# Designing a minibinder against a Bacilli thioesterase

The target was a thioesterase from Bacilli: MEANEIEVYVRFSETDAAGHVNNTSYFLYLEEARTRFFNRNLRLDFNGTEGLSLNNFILASTKCDYISQAYAGEILKVNTTVSHIGNKSFTFNHVITHADTNKVVVRATATMVSFNYSRQQSQPIPEEIRIYLQRNLVIEGK

The starting design was a 65-residue minibinder: GMNAEEMYRLYLKIIRRPDDPAYRERFFAFLEARGVGPDDRVSMSTAEDLFAAFAKEEHARRRAQ

Predicted starting complex, target first:
């Protein structure tokens, strides 16, 4: 299992009357994947100086393209990579596939903004975090 | 709430799988290992947590073969 991949079991409560995953439920799987990414790769702490700013990223925008269906009881994989790093923001790329077949279910992106709650404003991505993001950066050629 | 038999029957319907004695035995053993006996009743939310955990274990077992 790659460090940037999680498995998700599709719950019955996450499906609609037609039996497939509600489009909005995919945002929950993506949120879980981003949380796992932060916990494993960014290793933030709460030391009381510039360190507090390291724990503060907010989701600014997200987009999902729905490619195929998934159903209750299935296991999905969510792969998460960094596709772009800006000064104050970075972008996740997500791909959701069926765990057994690797058939693509969703392609998505999410823009995260570095935010300093002590100053109530966005801030440049701290250097130590930038290093971790760069290790996960995937640049695809045209 | 749901007991173990009700959970197993619901789970089979969700994953669209026929009953199988070996599979049933693994499911009930899974519950016992987590402290859920045959007559204990759990909420639907807890049942779905157990289904998720069991499904992931079964998926991992298939990959190990």
């Amino acid at each position: 299992m790659e460090a940037n991949e999680i498995e998700v079991y599709v719950r019955f409560s996450e499906t609609d009357a037609a039996g497939h995953v509600n489009n909005t439920s995919y945002f929950l799987y993506l949120e879980e994947a981003r949380t796992r990414f932060f916990n494993r790769n960014l290793r933030l702490d709460f030391n009381g100086t510039e360190g507090l700013s390291l724990n503060n990223f907010i989701l600014a925008s997200t987009k999902c393209d729905y490619i195929s269906q998934a159903y209750a009881g299935e296991i999905l994989k969510v792969n998460t990579t960094v596709s772009h790093i800006g000064n104050k923001s970075f972008t996740f790329n997500h791909v959701i596939t069926h765990a057994d077949t690797n058939k693509v279910v969703v392609r998505a992106t999410a823009t995260m903004v570095s935010f300093n709650y002590s100053r109530q404003q966005s801030q440049p991505i701290p250097e130590e975090i930038r290093i971790y993001l760069q290790r996960n950066l995937v640049i695809e050629g045209k | 709430g749901m007991n173990a038999e009700e959970m197993y029957r619901l789970y089979l319907k969700i994953i669209r799988r026929p009953d199988d004695p070996a599979y049933r035995e693994r499911f009930f053993a899974f519950l016992e290992a987590r402290g859920v006996g045959p007559d204990d009743r759990v909420s639907m939310s807890t049942a779905e947590d157990l289904f998720a955990a069991f499904a992931k274990e079964e998926h991992a077992r298939r990959r190990a073969q």

All structures and outcomes here were computed, and none was confirmed by experiment.

## Helix 3 and the target's strands

The first step changed the binder's isoleucine 14 to lysine, alanine 52 to valine, alanine 55 to methionine and lysine 56 to phenylalanine. Ile14 had touched target Ala72, both alanines lay against target Tyr9, and Lys56 hydrogen-bonded to target Glu7's backbone. The predicted loss was large, with no reliable placement of the binder. Crowding around Tyr9 was one possible cause.

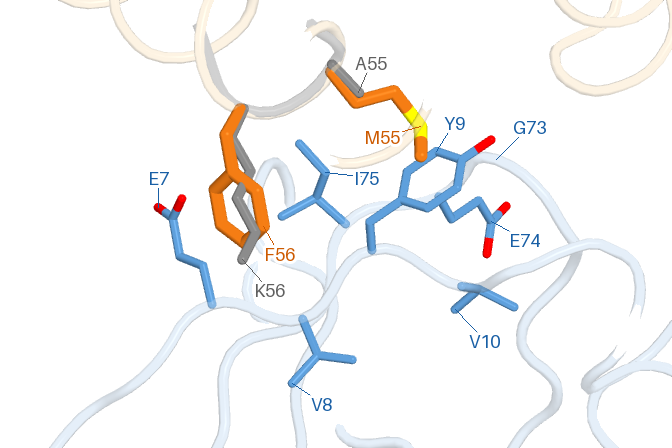
Alanine 55 to methionine and lysine 56 to phenylalanine, overlaid on the earlier pose near target Glu7 and Tyr9, with old side chains gray, new ones orange and target residues blue. These views use one predicted model apiece and draw its polar contacts as dashes; the description keeps to bonds found in a majority of the models.

Next came arginine 62 to serine, at a binder position that formed a salt bridge with target Asp100. The modelled interaction stayed about the same, so the starting design remained. Ser62 made no lasting contact, and binder Arg63 lost its bridge to target Glu7, suggesting that neither bridge mattered much.

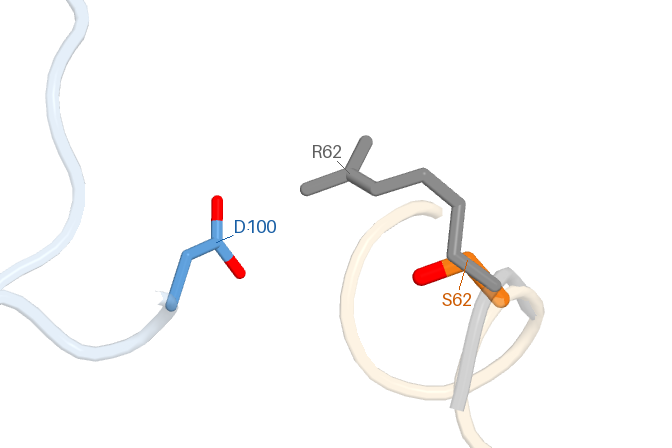
Arginine 62 to serine, beside target Asp100.

Isoleucine 15 to valine was paired with histidine 59 to arginine. Ile15 had rested on target Gly73, while His59 touched target Ile75 and Ala99 and hydrogen-bonded to Asp100. The pair was predicted to stabilize the complex and was kept. Both new residues preserved the packing, and Arg59 formed salt bridges with target Glu7 and Asp100 and bonded to Ala99's backbone. A positive charge between these acids plausibly helped, though valine may have contributed.

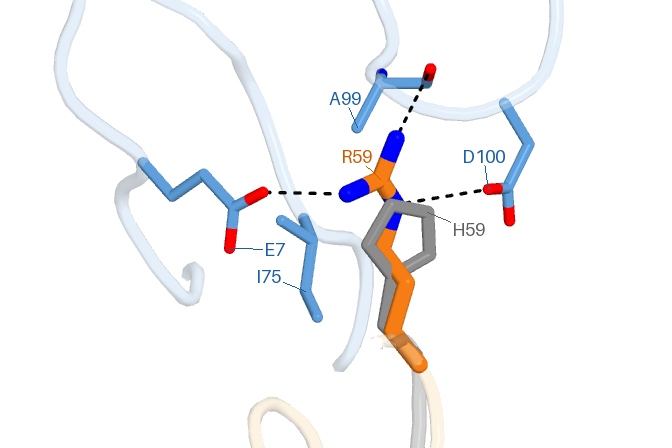
Histidine 59 to arginine, among target Glu7, Ile75, Ala99 and Asp100.

The following step changed that bridging arginine 59 to proline, and alanine 55, against target Tyr9, to methionine. The modelled interaction became far weaker, leaving no dependable pose. Proline lacks a charge and disrupts helices, while methionine may have been too bulky.

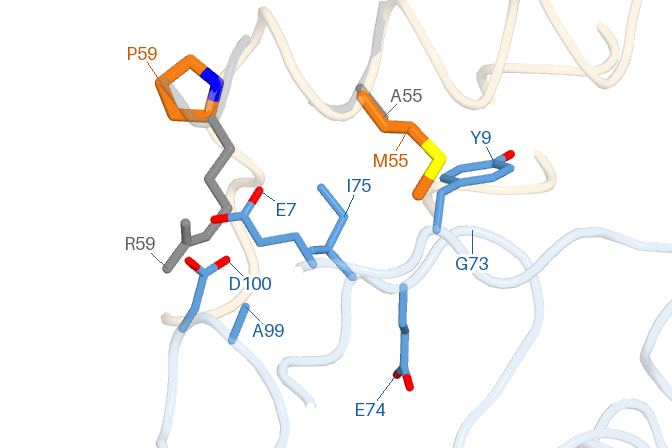
Arginine 59 to proline and alanine 55 to methionine, overlaid on the earlier pose near target Tyr9 and Asp100.

Lysine 56 to leucine replaced the binder's hydrogen-bond partner for target Glu7's backbone. A predicted gain made this the best design so far. Leu56 nestled against target Glu7 and Ile75, and binder Arg59 now also packed against Glu7. Nonpolar packing apparently served this spot better than lysine's hydrogen bond.

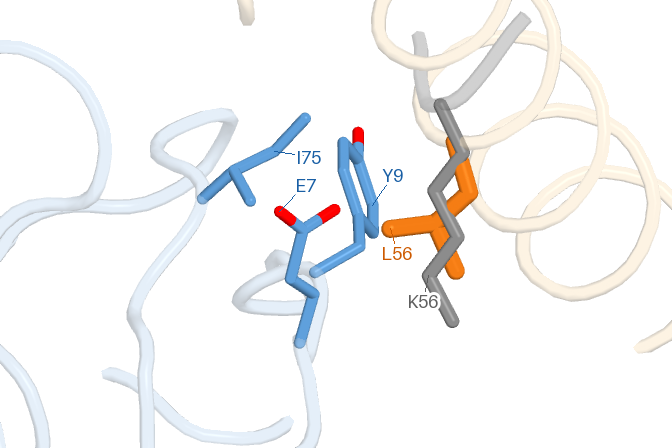
Lysine 56 to leucine, near target Glu7, Tyr9 and Ile75.

## The target's loops at Ser13 and Asp100

Isoleucine 14 to valine, beside target Ala72, came with glutamate 48 to lysine. Glu48 had contacted target Arg11 and hydrogen-bonded to Ser13 and to the backbone of Phe12 and Ser13. These substitutions were predicted to destabilize the complex greatly, and the pose became uncertain. Lysine cannot accept hydrogen bonds as glutamate does, and Arg11 may have repelled it.

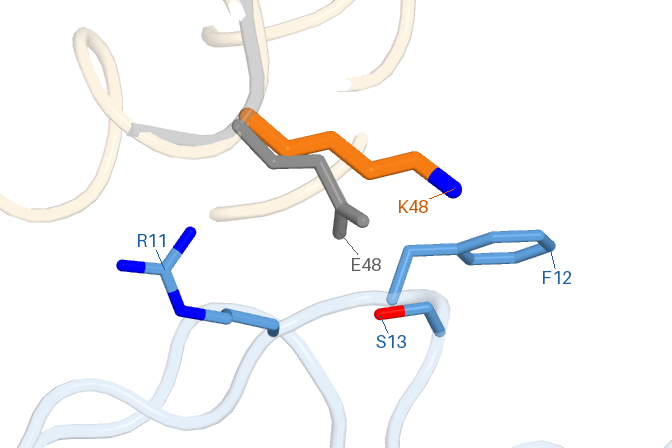
Glutamate 48 to lysine, overlaid on the earlier pose at target Arg11, Phe12 and Ser13.

Arginine 59 to methionine altered only the binder residue bridging target Glu7 and Asp100. The result was a predicted loss. Met59 still touched target Glu7, Ile75 and Ala99 but made no salt bridge or hydrogen bond, implying that arginine's polar tip added something beyond packing.

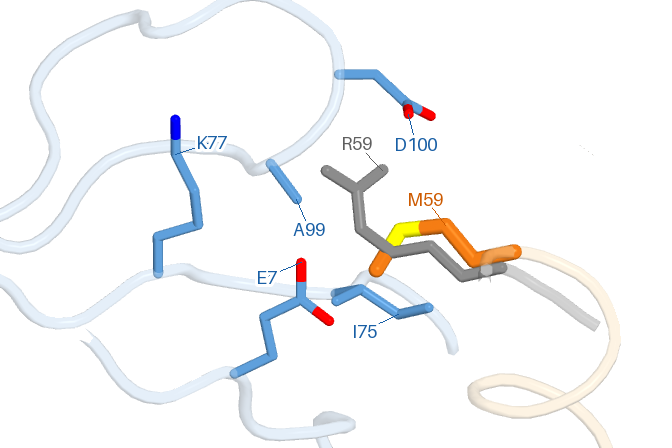
Arginine 59 to methionine, near target Glu7, Ile75 and Asp100.

Another step changed glutamate 48 to aspartate at the target's Ser13 loop, and arginine 59 to serine between target Glu7 and Asp100. The modelled interaction weakened. Asp48 touched only target Arg11, and Ser59 merely hydrogen-bonded to Glu7. The missing polar contacts probably outweighed binder Leu56's new packing against target Val8 and Tyr9.

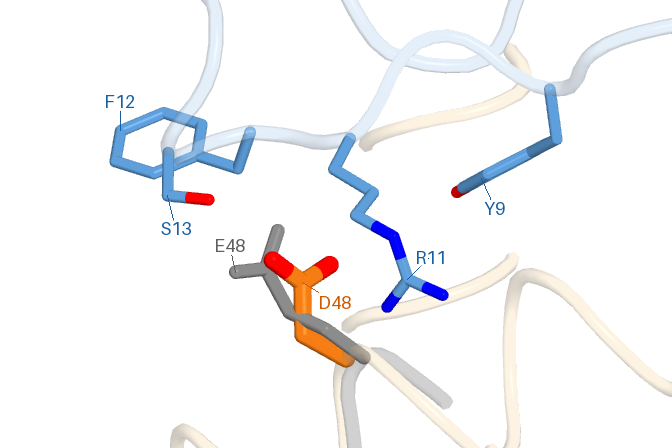
Glutamate 48 to aspartate, beside target Arg11, Phe12 and Ser13.

## Around target Phe12 and Arg11

The next step combined leucine 10 to phenylalanine, isoleucine 14 to valine, tyrosine 23 to phenylalanine and methionine 44 to phenylalanine. Of these binder residues, only Ile14 had a steady partner, target Ala72. The modelled interaction grew stronger, and all four were carried forward. Phe10 and Phe44 both met target Phe12, Val14 stayed on Ala72, and Phe23 had no regular contact. Binder Tyr11 and Glu48 also gained packing against target Tyr9 and Ser13, respectively. An aromatic cluster around Phe12 seemed the likeliest explanation, although this step isolated no substitution.

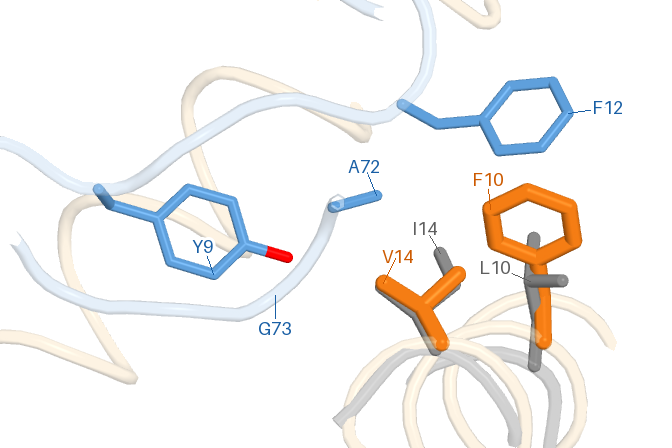
Isoleucine 14 to valine and leucine 10 to phenylalanine, near target Phe12 and Ala72.

Valine 15 to isoleucine, against target Gly73, accompanied glutamate 48 to aspartate at the target's Ser13 loop. Together they were predicted to destabilize the complex. Ile15 only grazed target Tyr9 and Gly73. This time Asp48 kept the loop hydrogen bonds, trading packing on Ser13 for Phe12, so the contacts did not clearly explain the loss.

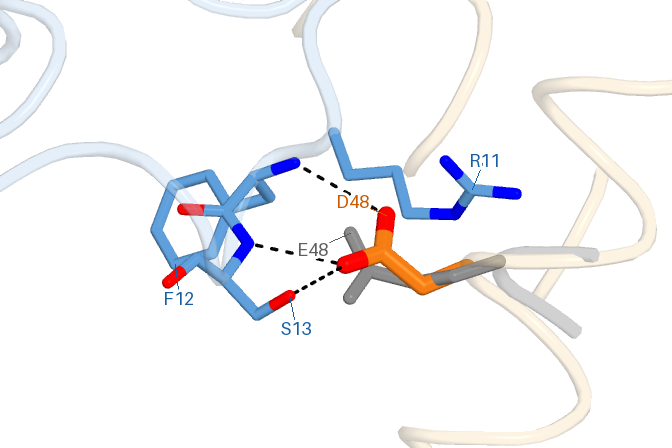
Glutamate 48 to aspartate, at target Arg11, Phe12 and Ser13.

Then came glutamate 48 to arginine, aspartate 49 to arginine, alanine 55 to glutamate and arginine 59 to lysine. On the target, the old residues had engaged the Ser13 loop, Arg11, Tyr9 and the Glu7–Asp100 pair, respectively. A large predicted loss followed, without a trustworthy pose. Placing arginines beside Arg11, where binder Asp49 had formed a salt bridge, may have turned attraction into repulsion.

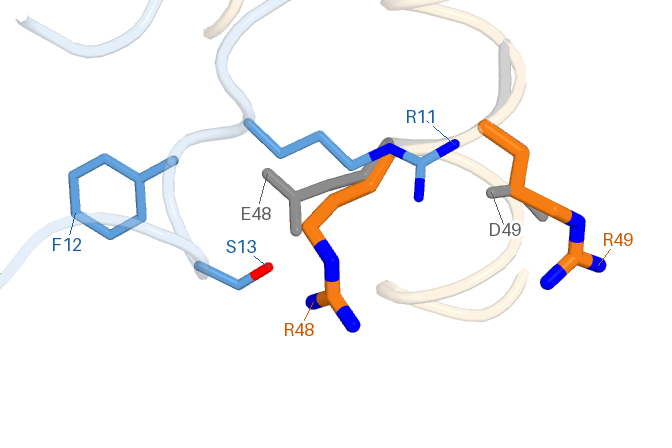
Glutamate 48 to arginine and aspartate 49 to arginine, overlaid on the earlier pose near target Arg11.

## Packing against target Ile75, Phe12 and Tyr9

Leucine 56 to arginine and arginine 59 to tyrosine replaced the binder residues covering target Glu7 and Ile75. The modelled interaction got much weaker. Arg56 only brushed the target, Tyr59 packed without salt bridges, and binder Tyr11 lost contact with target Tyr9. Moving the positive charge one helical turn apparently could not replace the earlier arrangement.

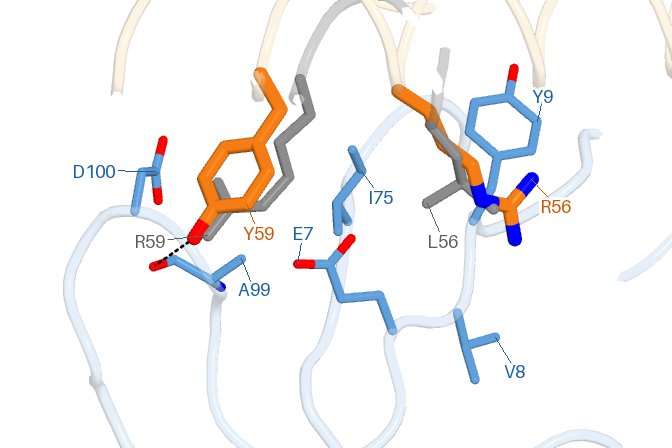
Arginine 59 to tyrosine and leucine 56 to arginine, near target Glu7, Ile75 and Asp100.

Phenylalanine 10 to leucine returned a binder residue touching target Phe12 to its starting identity. This was predicted to destabilize the complex. Leu10 found no steady partner, and binder Tyr11 again lost target Tyr9. The ring thus mattered in its own right, perhaps both by reaching Phe12 and by positioning its neighbor.

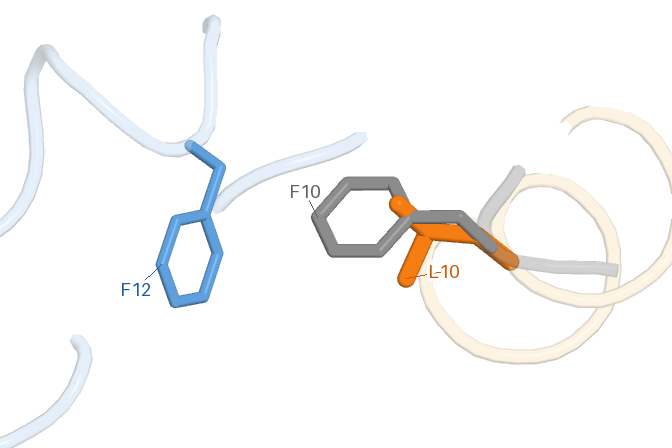
Phenylalanine 10 to leucine, beside target Phe12.

Valine 14 to isoleucine and valine 15 to isoleucine, on target Ala72 and Gly73, joined leucine 56 to tyrosine and arginine 59 to tyrosine, over target Glu7 and Ile75. The outcome was a predicted loss. Yet Tyr56 packed broadly and bonded to the backbone of target Glu7 and Tyr9, Ile14 reached target Phe12, and binder Arg62 bridged to target Asp100. These additions may not have repaid the loss of Arg59's salt bridges.

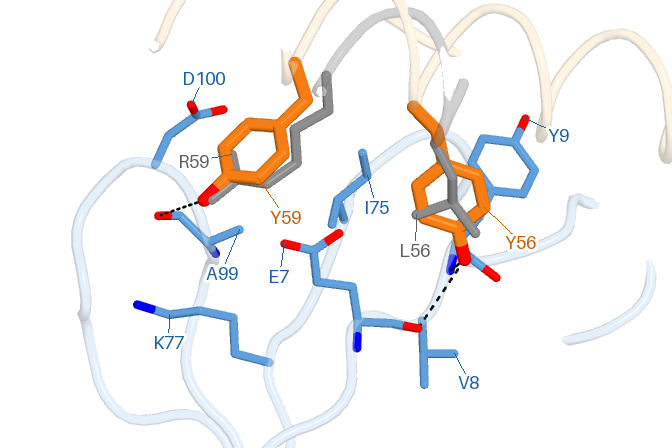
Arginine 59 to tyrosine and leucine 56 to tyrosine, near target Glu7, Tyr9 and Asp100.

Phenylalanine 44 to leucine and alanine 52 to leucine altered contacts with target Phe12 and Tyr9, respectively. The modelled interaction weakened sharply, and the binder could not be placed with confidence. Leucine may have been too small at the first position, too large at the second, or both.

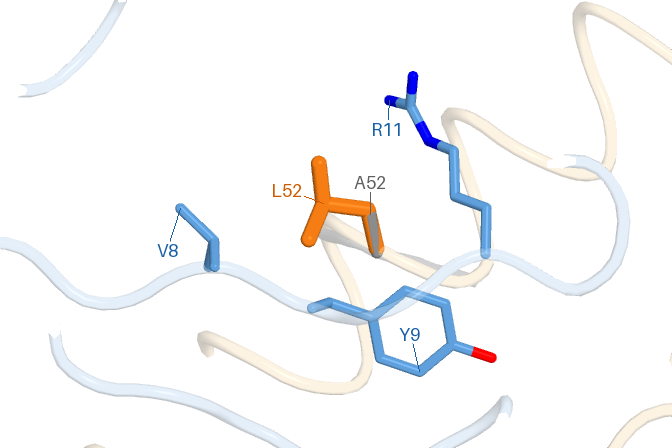
Alanine 52 to leucine, overlaid on the earlier pose near target Val8, Tyr9 and Arg11.

Another step made phenylalanine 10 to tyrosine, tyrosine 11 to asparagine, alanine 52 to methionine and arginine 59 to asparagine substitutions. Phe10 had touched target Phe12, Tyr11 and Ala52 met target Tyr9, and Arg59 bridged the target's acids. The predicted loss was severe, with no credible pose. Disturbed aromatic packing and the missing charge could each have contributed.

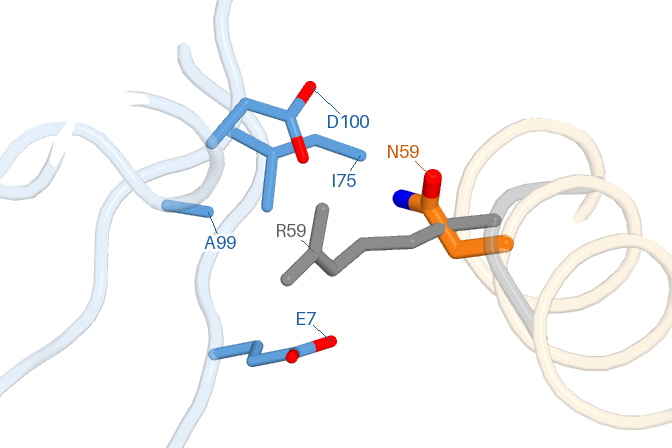
Arginine 59 to asparagine, overlaid on the earlier pose near target Glu7 and Asp100.

Glutamate 48 to alanine, at the target's Ser13 loop, was tried with phenylalanine 51 to leucine, against target Tyr9. The pair was predicted to destabilize the complex heavily, and its geometry was unresolved. Alanine's side chain cannot hydrogen-bond, and leucine probably covered Tyr9 less well than a ring.

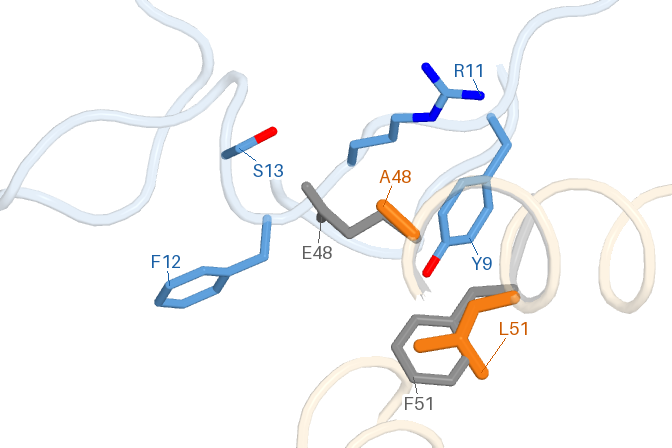
Glutamate 48 to alanine and phenylalanine 51 to leucine, overlaid on the earlier pose near target Tyr9 and Ser13.

Phenylalanine 10 to leucine and phenylalanine 44 to valine, both on target Phe12, came with glutamate 48 to phenylalanine at target Ser13 and alanine 55 to isoleucine at target Tyr9. The modelled interaction was far weaker, with no reliable pose. Removing both the rings around Phe12 and the loop-binding acid was a plausible cause.

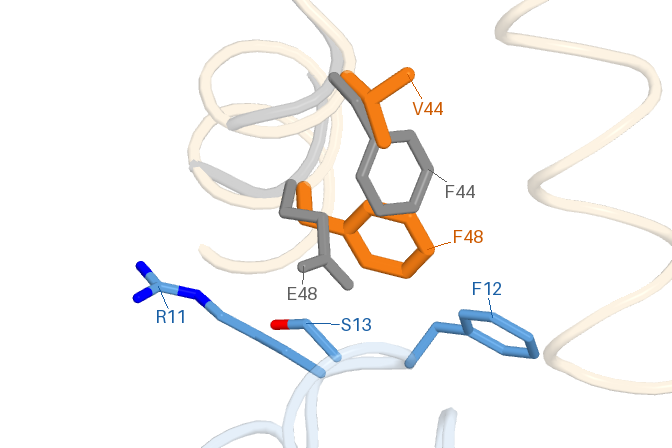
Glutamate 48 to phenylalanine and phenylalanine 44 to valine, overlaid on the earlier pose near target Arg11, Phe12 and Ser13.

## The whole interface

The best design overall carried Phe10, Val14, Val15, Phe23, Phe44, Leu56 and Arg59, and its modelled interaction was far stronger than the starting design's, with a confidently predicted interface.

Its sequence was: GMNAEEMYRFYLKVVRRPDDPAFRERFFAFLEARGVGPDDRVSFSTAEDLFAAFALEERARRRAQ

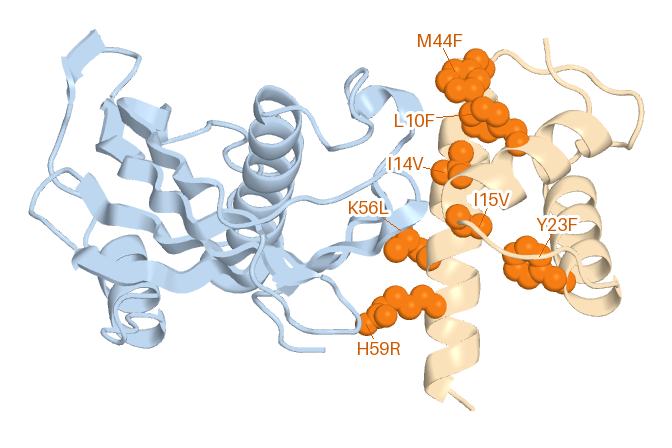
The final complex, with the target pale blue, the binder pale orange and side chains that differ from the start as orange spheres.

The predictions favored arginine at binder position 59, between target Glu7 and Asp100; nonpolar leucine at 56, against target Glu7 and Ile75; and an aromatic ring at 10, on target Phe12. Single substitutions supported each of these choices.

With less certainty, because the substitutions came in groups, they favored phenylalanine at 44 for target Phe12, glutamate at 48 for the target's Ser13 loop, aspartate at 49 for target Arg11, and valines at 14 and 15 for target Ala72 and Gly73. Around target Tyr9, they favored keeping the binder's aromatic Tyr11 and Phe51 and its small Ala52 and Ala55. The features to avoid were those that appeared only in steps with large predicted losses: positive charges facing target Arg11, larger side chains at 52 or 55, and proline within helix 3.